# Notebook: a minibinder for an NadR/Ttd14 AAA domain-containing protein

A tryptophan in a loop is the most distinctive residue of this site, a broad aromatic face that several parts of the binder can share. The target is an NadR/Ttd14 AAA domain-containing protein from Gammaproteobacteria, and the binder is a 67-residue minibinder.

Target sequence: MTLEERNRMSIVIISGGPGAGKTTLLNALAERGYATYPEIPRQLIEQESLKQDGILPWHDLLAFAELCYDAMLVQKQSAQSASMAFLDRAIPDICAYLLGAELAVPAKYWSASSGYHPQVLMCQPSAITYQQDEVRPYTLEEAVHIHHGLVKAYSGLGYQCIDVPMASIEQRVAFVLTALSVAG

Starting design: MKMQRFKSKRARLSAVAFGLGSDPELYFELAEKSETMSDEEFNNYAFDVLNLKMSPAYRAMKAREAQ

Structure prediction before any mutation:
């Protein structure tokens, strides 16, 4: 397999629980010229909330998950044209969040969770992302619980979860690019 | 619109994080309130807050305040 053929398979997922700093990392990678793709669940909430009968997760989570799934399939296809692309979440995230909501995961979501780069970048929730003077231990514990559900789902699918350190944005970018260059 | 029912507060917080975790202020507000509420109390509270704060009118108002 040539380096270029491996890079066609290099659709790199960035995931992590709430408050994990994924957007800042994604923006920094885009500034360096990498193809980046935004968080589909957030985009869909913004779009659906403008509709009178929009599909939102607090109204119908399974229907909302299906919208995300359809959009993420399209995104996965579009991302294949780049030598390396970074996605802010992907289909395995849907699986993890449905499990966390104690709902059944459609078999097609599991089947479609393959074909991404074998290393997934995990941004862990941190108290640094709060702008309050006091960080409530309970709320961070809940965010970490969600994060561990993501790690469990990705690991169960056979992905290697790579922890992105909490550091300066420049150090985080350097870490990411170094880790991926040795994945060969 | 009918409320999605969840078996627990933790399940509802998972659903909130699915769509809102990358801009987490609302998630952490809801997680904080969940600490002192029963499952039923939190389900109703979270549903009402989400409908309000994710409404087009509310978001437009907050966008104007940020200018």
């Amino acid at each position: 397999m040539t380096l270029e053929e491996r890079n066609r398979m290099s659709i790199v997922i960035i995931s992590g629980g709430p408050g994990a700093g994924k957007t800042t990392l994604l923006n920094a990678l885009a500034e360096r010229g990498y193809a980046t793709y935004p968080e589909i669940p957030r985009q869909l909430i913004e779009q659906e909330s403008l509709k009178q009968d929009g599909i939102l997760p607090w109204h119908d989570l399974l229907a909302f998950a299906e919208l995300c799934y359809d959009a993420m399939l399209v995104q996965k296809q579009s991302a294949q044209s780049a030598s390396m692309a970074f996605l802010d979440r992907a289909i395995p995230d849907i699986c993890a969040y449905l499990l966390g909501a104690e709902l059944a995961v459609p078999a097609k979501y599991w089947s479609a969770s393959s074909g991404y780069h074998p290393q997934v970048l995990m941004c862990q929730p941190s108290a640094i992302t709060y702008q309050q003077d006091e960080v409530r231990p309970y709320t961070l514990e809940e965010a970490v619980h969600i994060h561990h559900g993501l790690v469990k789902a990705y690991s169960g699918l056979g992905y290697q979860c790579i922890d992105v350190p909490m550091a300066s944005i420049e150090q985080r970018v350097a870490f990411v690019l170094t880790a991926l260059s040795v994945a060969g | 619109m009918k409320m999605q029912r969840f078996k627990s507060k933790r399940a509802r917080l998972s659903a909130v994080a699915f769509g809102l975790g990358s801009d987490p202020e609302l998630y952490f507000e809801l997680a904080e309130k969940s600490e002192t509420m029963s499952d039923e109390e939190f389900n109703n509270y979270a549903f009402d807050v989400l409908n309000l704060k994710m409404s087009p009118a509310y978001r437009a108002m907050k966008a104007r305040e940020a200018q």

The tryptophan is W58 of the target. In the starting design, Q4 on the binder's N-terminal loop and F47, L50, N51 and M54 on its third helix all met it. F18, on the first helix, filled a pocket made by the target's P41, L61, F64, A65, C68, I94 and Y97. F28, on the second helix, lay against the target's Y130 and T139.

The structures and rankings here all come from a prediction model; nothing was tested in a laboratory, and whether any of these designs binds is unknown. Each step was compared with the template, the best design so far.

## Step 1: M1Q/L13P/F18L/N51D

The mutations M1Q, L13P, F18L and N51D came out far behind the template in the prediction, so the template stayed as it was. F18 had filled the pocket, whereas L18 kept only P41, F64 and Y97. On the third helix, N51 had hydrogen-bonded to W58 and H59, and D51 held neither. Q1 lost the packing on H59, while P13 still touched E142. Leucine is smaller than phenylalanine and has no ring, which probably left the pocket underfilled, though four changes came together.

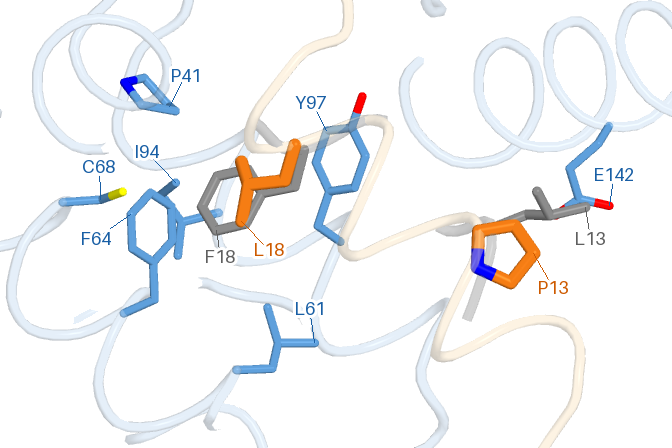
F18L and L13P near the target's P41, L61, F64, C68, I94, Y97 and E142, with the old side chain gray, the new one orange and the target blue. The close-ups each come from a single predicted structure, whose polar contacts are dashed; only those that persist from model to model count as bonds in the text.

## Step 2: Q4R/F28H/L50F/P56S

Q4R, F28H, L50F and P56S together ranked far worse, and the template was kept. Q4 had been bonded to the backbone of L61 through its side chain and to W58 and H59 through its own backbone; R4 lost all of this. H28 gained hydrogen bonds to R136 and T139 but gave up Y130. F50 still packed on W58 and added I45 and S49. The loss of Q4's network is a likely contributor, since arginine is longer and charged, but the step cannot isolate it.

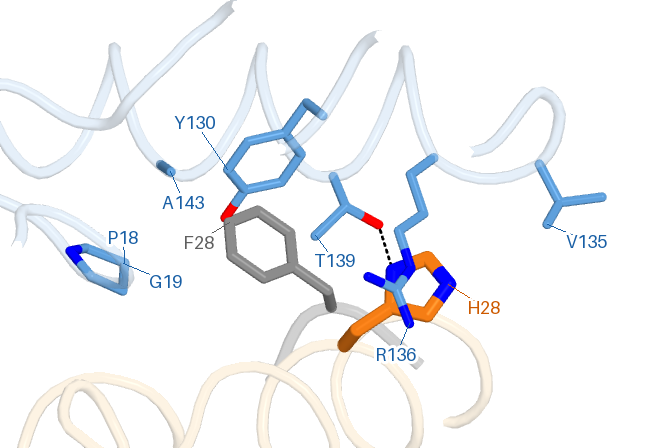
F28H near the target's P18, G19, Y130, V135, R136, T139 and A143.

## Step 3: A11I/P24L

With A11I on the first helix and P24L at the start of the second, the design came out far behind, and the template did not change. Both new residues kept their old partners: I11 stayed on A101 and L24 on G19. Losses appeared elsewhere, as S8 dropped its hydrogen bond to E102 and both M1 and Q4 came away from H59. Isoleucine's extra bulk may have disturbed the fit around A101, but the contacts at the two mutated positions do not explain so large a drop.

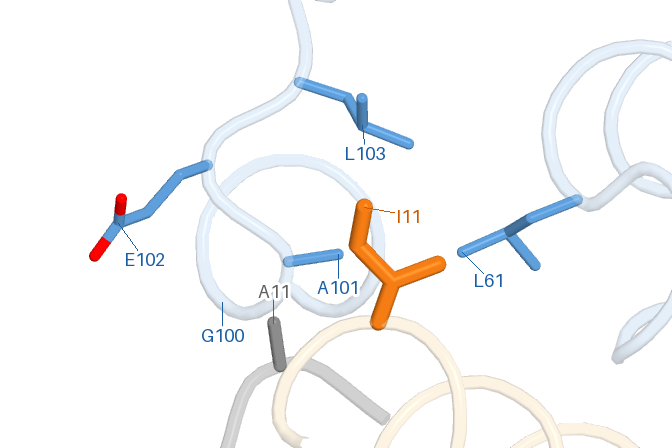
A11I near the target's L61, G100, A101, E102 and L103.

## Step 4: R12F/E35R

The pair R12F and E35R ranked better than the template and became the new one. On the first helix, R12 had made only glancing contact with W58, and F12 now packed against it. At the end of the second helix, E35 had formed a salt bridge with R136; R35 gave that up but stayed against Y138. An aromatic ring suits the face of a tryptophan, which may account for the gain, although the two mutations were not tested apart.

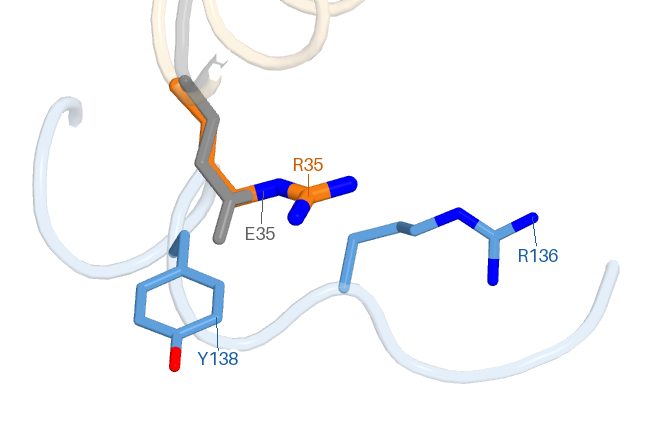
E35R near the target's R136 and Y138.

## Step 5: M1I/F28K

M1I and F28K, made on the new template, came out far behind it and were not carried forward. I1 still packed on H59, so that end looked little altered. F28 had been packing on P18, G19, Y130, T139 and A143, and K28 kept only Y130 and T139. S14 also lost its hydrogen bond to the backbone of Y97. A charged lysine is probably a poor replacement for a phenylalanine in such a largely nonpolar spot.

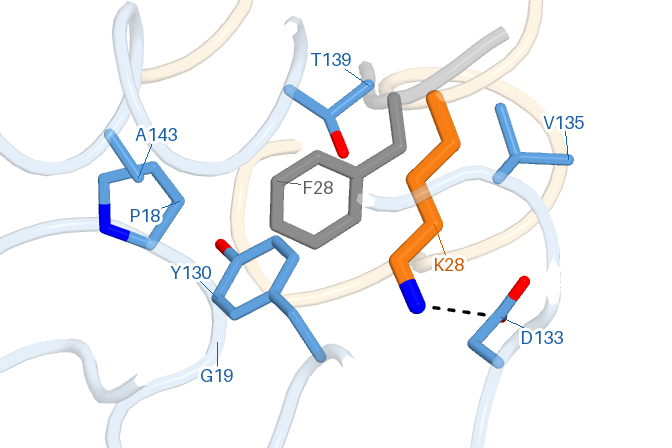
F28K near the target's P18, G19, Y130, D133, V135, T139 and A143.

## Step 6: F12Y/S34A

F12Y and S34A ranked level with the template, which was retained. Y12 packed on W58 just as F12 had. S34, on the second helix, had no lasting partner, and A34 did little more than graze Y138. Tyrosine keeps the aromatic ring, which would fit with the lack of change. Small shifts elsewhere, including S14's lost hydrogen bond to the backbone of Y97, had no visible net effect.

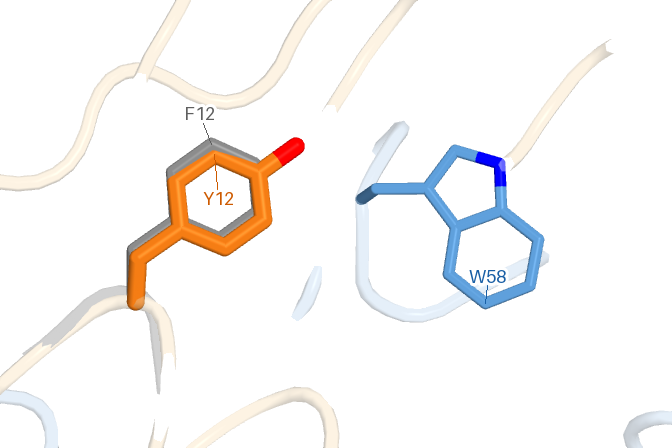
F12Y near the target's W58.

## Step 7: Q4R/F18I/F28M/N51A

The set Q4R, F18I, F28M and N51A came out far behind, leaving the template in place. R4 again lost Q4's bonds and packing. I18 held much of the pocket but let go of A65 and C68, and M28 kept only Y130 and T139 of F28's wider set. A51 could not replace N51's hydrogen bond to H59, because alanine's side chain has no polar group. Which loss mattered most cannot be told from this set.

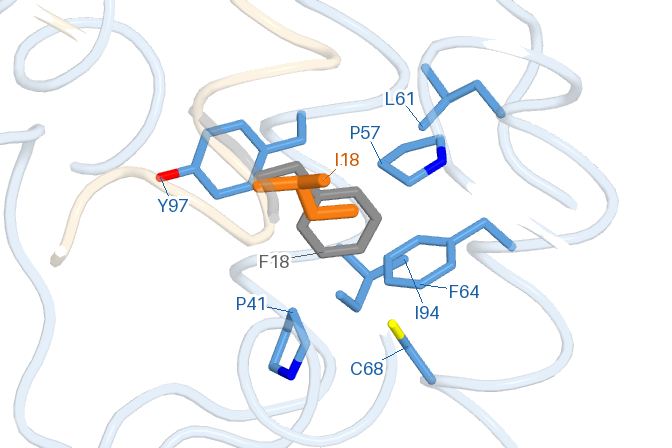
F18I near the target's P41, P57, L61, F64, C68, I94 and Y97.

## Step 8: K2Y/S22L

K2Y and S22L, both in loops, ranked worse than the template, which stayed. Y2 packed on H59, where K2 had only brushed it. S22 had hydrogen-bonded to K22 and E39 of the target; L22 packed on R42 instead. Leucine cannot hydrogen-bond through its side chain, so it probably suits this charged corner poorly. F18 also lost its contacts with L61 and A65.

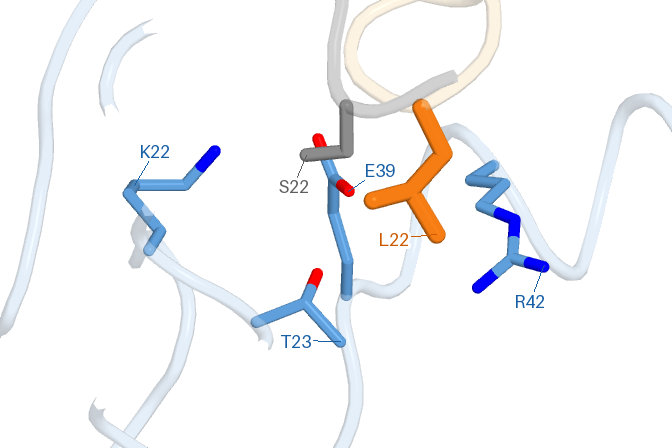
S22L near the target's K22, T23, E39 and R42.

## Step 9: S22R/E32Y/L50R/R59N

S22R, E32Y, L50R and R59N together ranked far worse, and the template was unchanged. In the template, S22 bonded to K22 and E39, E32 to T139, and R59 to S49, while L50 packed on W58. The model did not settle on a trustworthy placement for the mutant, so its new contacts cannot be read. One plausible strain is R22, which would put a positive charge near the target's K22 and R42.

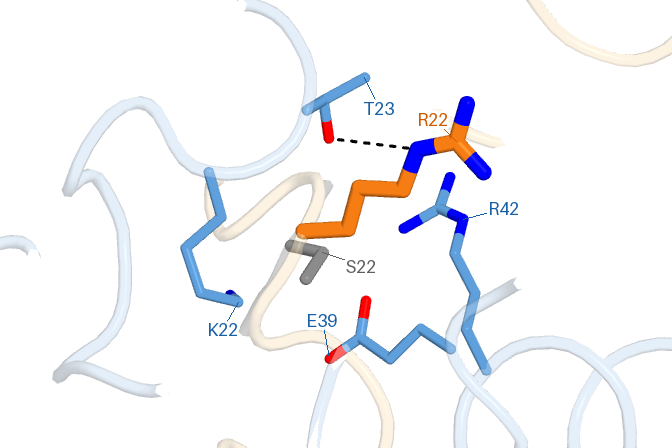
S22R near the target's K22, T23, E39 and R42.

## Step 10: F6W/F28S

F6W and F28S came out behind in the prediction, so the template was kept. W6, on the N-terminal loop, held on to L61 and A101 and added W58, including a hydrogen bond to its backbone. Meanwhile, Q4 lost its own bonds to W58 and L61. S28 reached only R136 and T139, giving up P18, G19, Y130 and A143. Serine is small and polar, so it probably left much of F28's nonpolar surface uncovered.

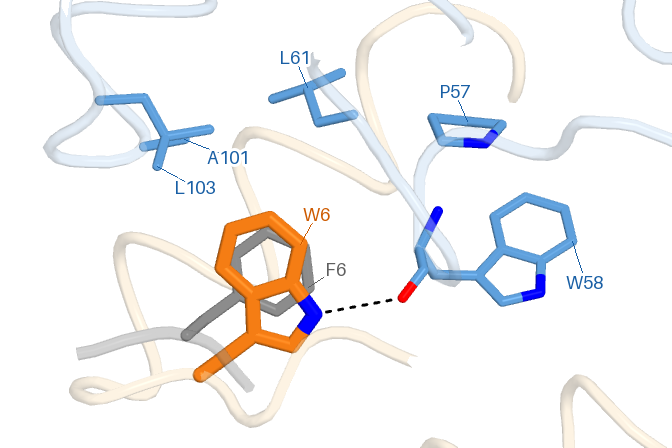
F6W near the target's P57, W58, L61, A101 and L103.

## Step 11: F6I/F12Y/E25D/F28L

F6I, F12Y, E25D and F28L ranked far worse as a group, and nothing was carried forward. I6 barely reached A101 and lost L61, while L28 kept Y130 and T139 but not P18, G19 or A143. Y12 formed a hydrogen bond to the backbone of W58, and residue 25 had no lasting partner before or after. Replacing two phenylalanines with smaller, ring-free side chains probably cost packing, though their shares cannot be separated.

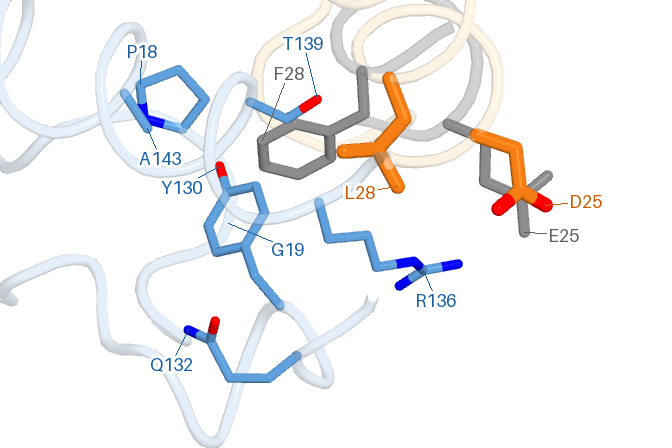
F28L and E25D near the target's P18, G19, Y130, Q132, R136, T139 and A143.

## Step 12: G19V/F47L

G19V, on the first helix, and F47L, on the third, came out behind, and the template held. V19 packed on I45, P57, W58 and F64, more than the binder's G19 had managed. L47 stayed on W58 but lost H59. The backbone bond from the binder's G21 to the target's G19 also vanished, as did Y27's bond to the backbone of A143. Valine's added bulk may have shifted the helix, but the contacts alone do not settle why the ranking fell.

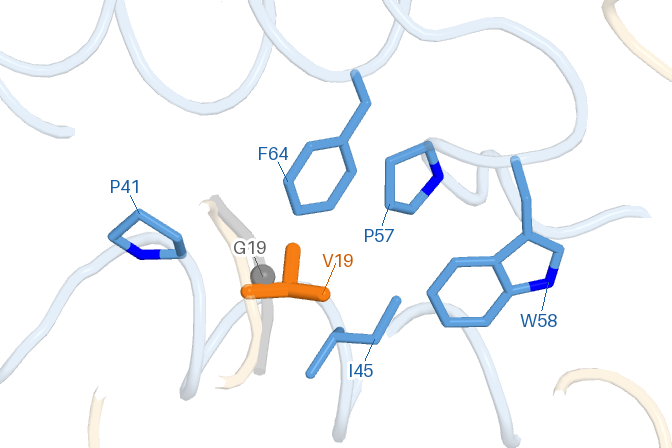
G19V near the target's P41, I45, P57, W58 and F64.

## Step 13: L20E/M54R

L20E and M54R ranked far worse than the template, which remained. L20, at the end of the first helix, had packed on R42 and W58, and E20 hardly met either. R54 still packed on W58 and added I45, so its contact list did not shrink. Both mutations put a charge beside nonpolar surface, a likely penalty, but the step does not show which one weighed more.

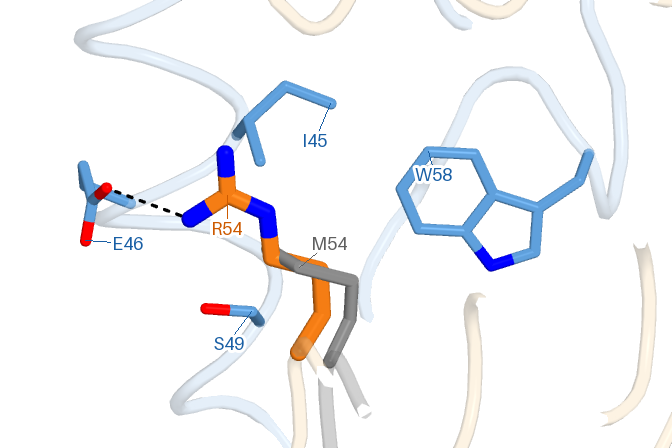
M54R near the target's I45, E46, S49 and W58.

## Step 14: Y27F/N51S/M54F/S55D

Y27F, N51S, M54F and S55D together ranked better, and the result became the new template. F27 kept P18, A143 and I146 and added E142, though it lost Y27's hydrogen bond to the backbone of A143. S51 preserved the bond to H59. F54 stayed on W58 and gained I45 and S49, and D55 made a new hydrogen bond to H59. The broader aromatic packing of F54 may have helped, but no single mutation can be credited.

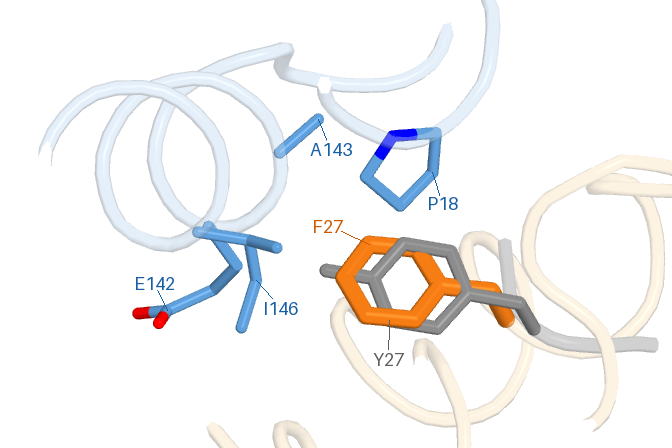
Y27F near the target's P18, E142, A143 and I146.

## Step 15: Q4D/S22D

Q4D and S22D ranked worse than the new template, and neither was kept. D4 lost every steady contact that Q4 had made with W58, H59 and L61. D22 gained a salt bridge with K22 and a hydrogen bond to T23, but it also sat close to the like-charged E39 and D88. That repulsion, together with the loss of Q4's contacts, probably outweighed the new salt bridge.

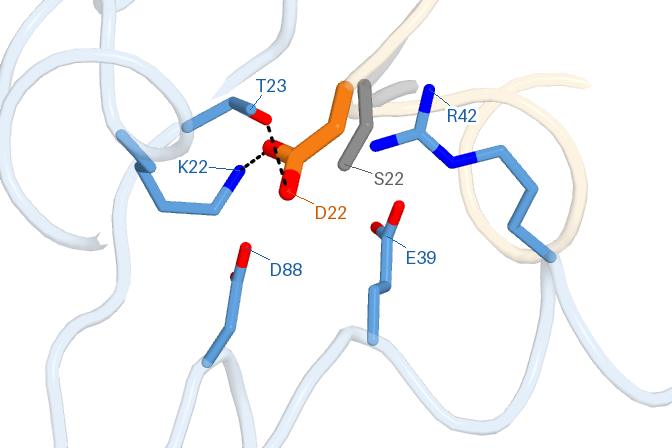
S22D near the target's K22, T23, E39, R42 and D88.

## Step 16: F18H/L20F/E29R/F54L

F18H, L20F, E29R and F54L came out behind the template, which was kept. H18 retained only F64, I94 and Y97 from the pocket. F20 stayed on I45 and W58 but lost R42, and R29 picked up Y138. L54 held W58 yet gave up its packing on I45 and S49. Histidine is more polar than phenylalanine and probably fits this greasy pocket less well, though the other changes blur the picture.

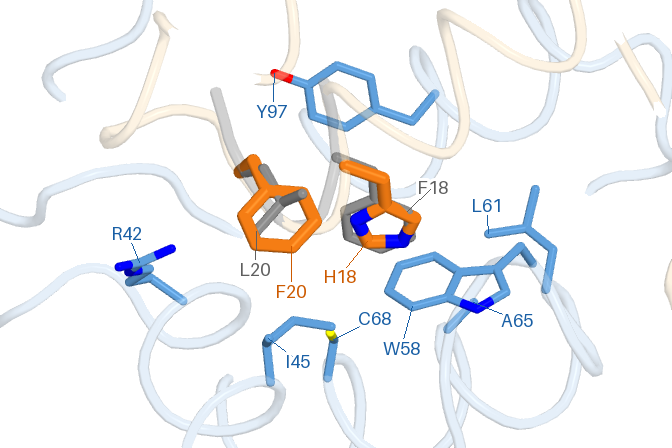
F18H and L20F near the target's R42, I45, W58, L61, A65, C68 and Y97.

## Step 17: Q4V/F18V/P24N/L50Y

Q4V, F18V, P24N and L50Y ranked far worse, and the template stood. V4 lost all of Q4's contacts. V18 reached only P41, F64 and Y97. N24 exchanged P24's packing on P18, G19 and Y130 for a hydrogen bond to the backbone of G19, while Y50 stayed on W58. Valine is much smaller than phenylalanine, so a poorly filled pocket is a likely part of the cause.

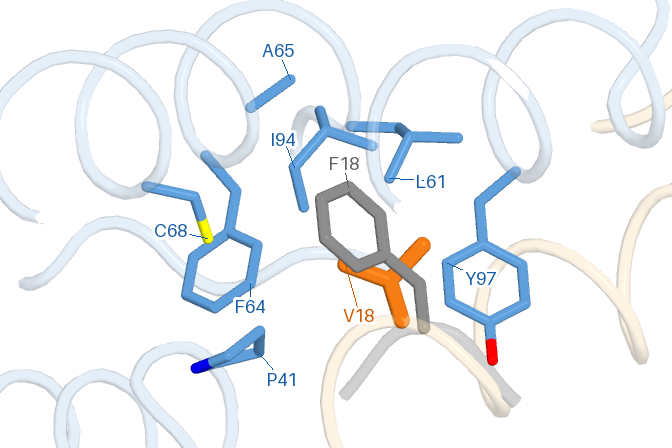
F18V near the target's P41, L61, F64, A65, C68, I94 and Y97.

## The best design and what the site favors

The best design was the template from step 14, which carries R12F/E35R and Y27F/N51S/M54F/S55D. It ranked far better than the starting design.

Final design: MKMQRFKSKRAFLSAVAFGLGSDPELFFELAEKSRTMSDEEFNNYAFDVLSLKFDPAYRAMKAREAQ

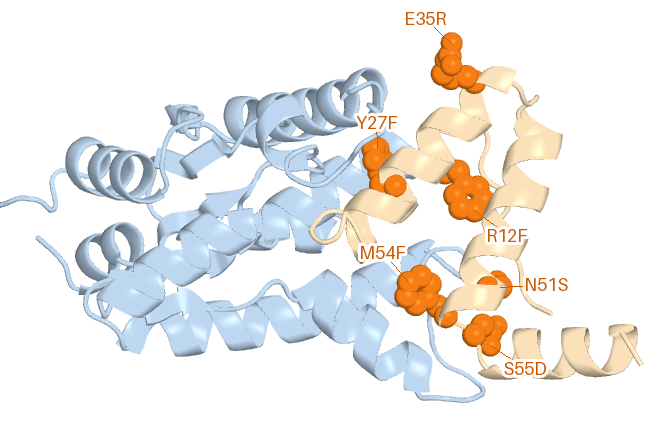
The whole final complex, with the target in pale blue, the binder in pale orange and the side chains that differ from the start as orange spheres.

The predictions favor a large aromatic side chain at binder position 18, in the pocket lined by P41, L61, F64, A65, C68, I94 and Y97. Leucine, isoleucine, valine and histidine each appeared there in a design that fell behind. Position 28 tells a similar story: histidine, lysine, methionine, serine and leucine all came in losing sets, and phenylalanine covers the surface around P18, Y130 and A143 most fully. Other mutations accompanied every one of these, so the pattern is suggestive rather than isolated.

Around W58, the predictions favor an aromatic at position 12, where tyrosine looked about as good as phenylalanine in the closest comparison. They also favor phenylalanine at 54, ahead of sets carrying arginine or leucine, and a nonpolar residue at 20, where leucine remains the best choice seen. Beside W58, Q4 appears worth keeping: arginine, aspartate and valine all lost its contacts in designs that ranked lower. A small polar residue at 51 can keep the bond to H59, and aspartate at 55 can add another.

Position 22 faces the target's K22, E39 and R42, and the small, uncharged serine has outlasted leucine, arginine and aspartate. What to avoid, on this evidence, is charge against the nonpolar surfaces, undersized side chains in the F18 pocket, and any new contact bought by giving up Q4's network.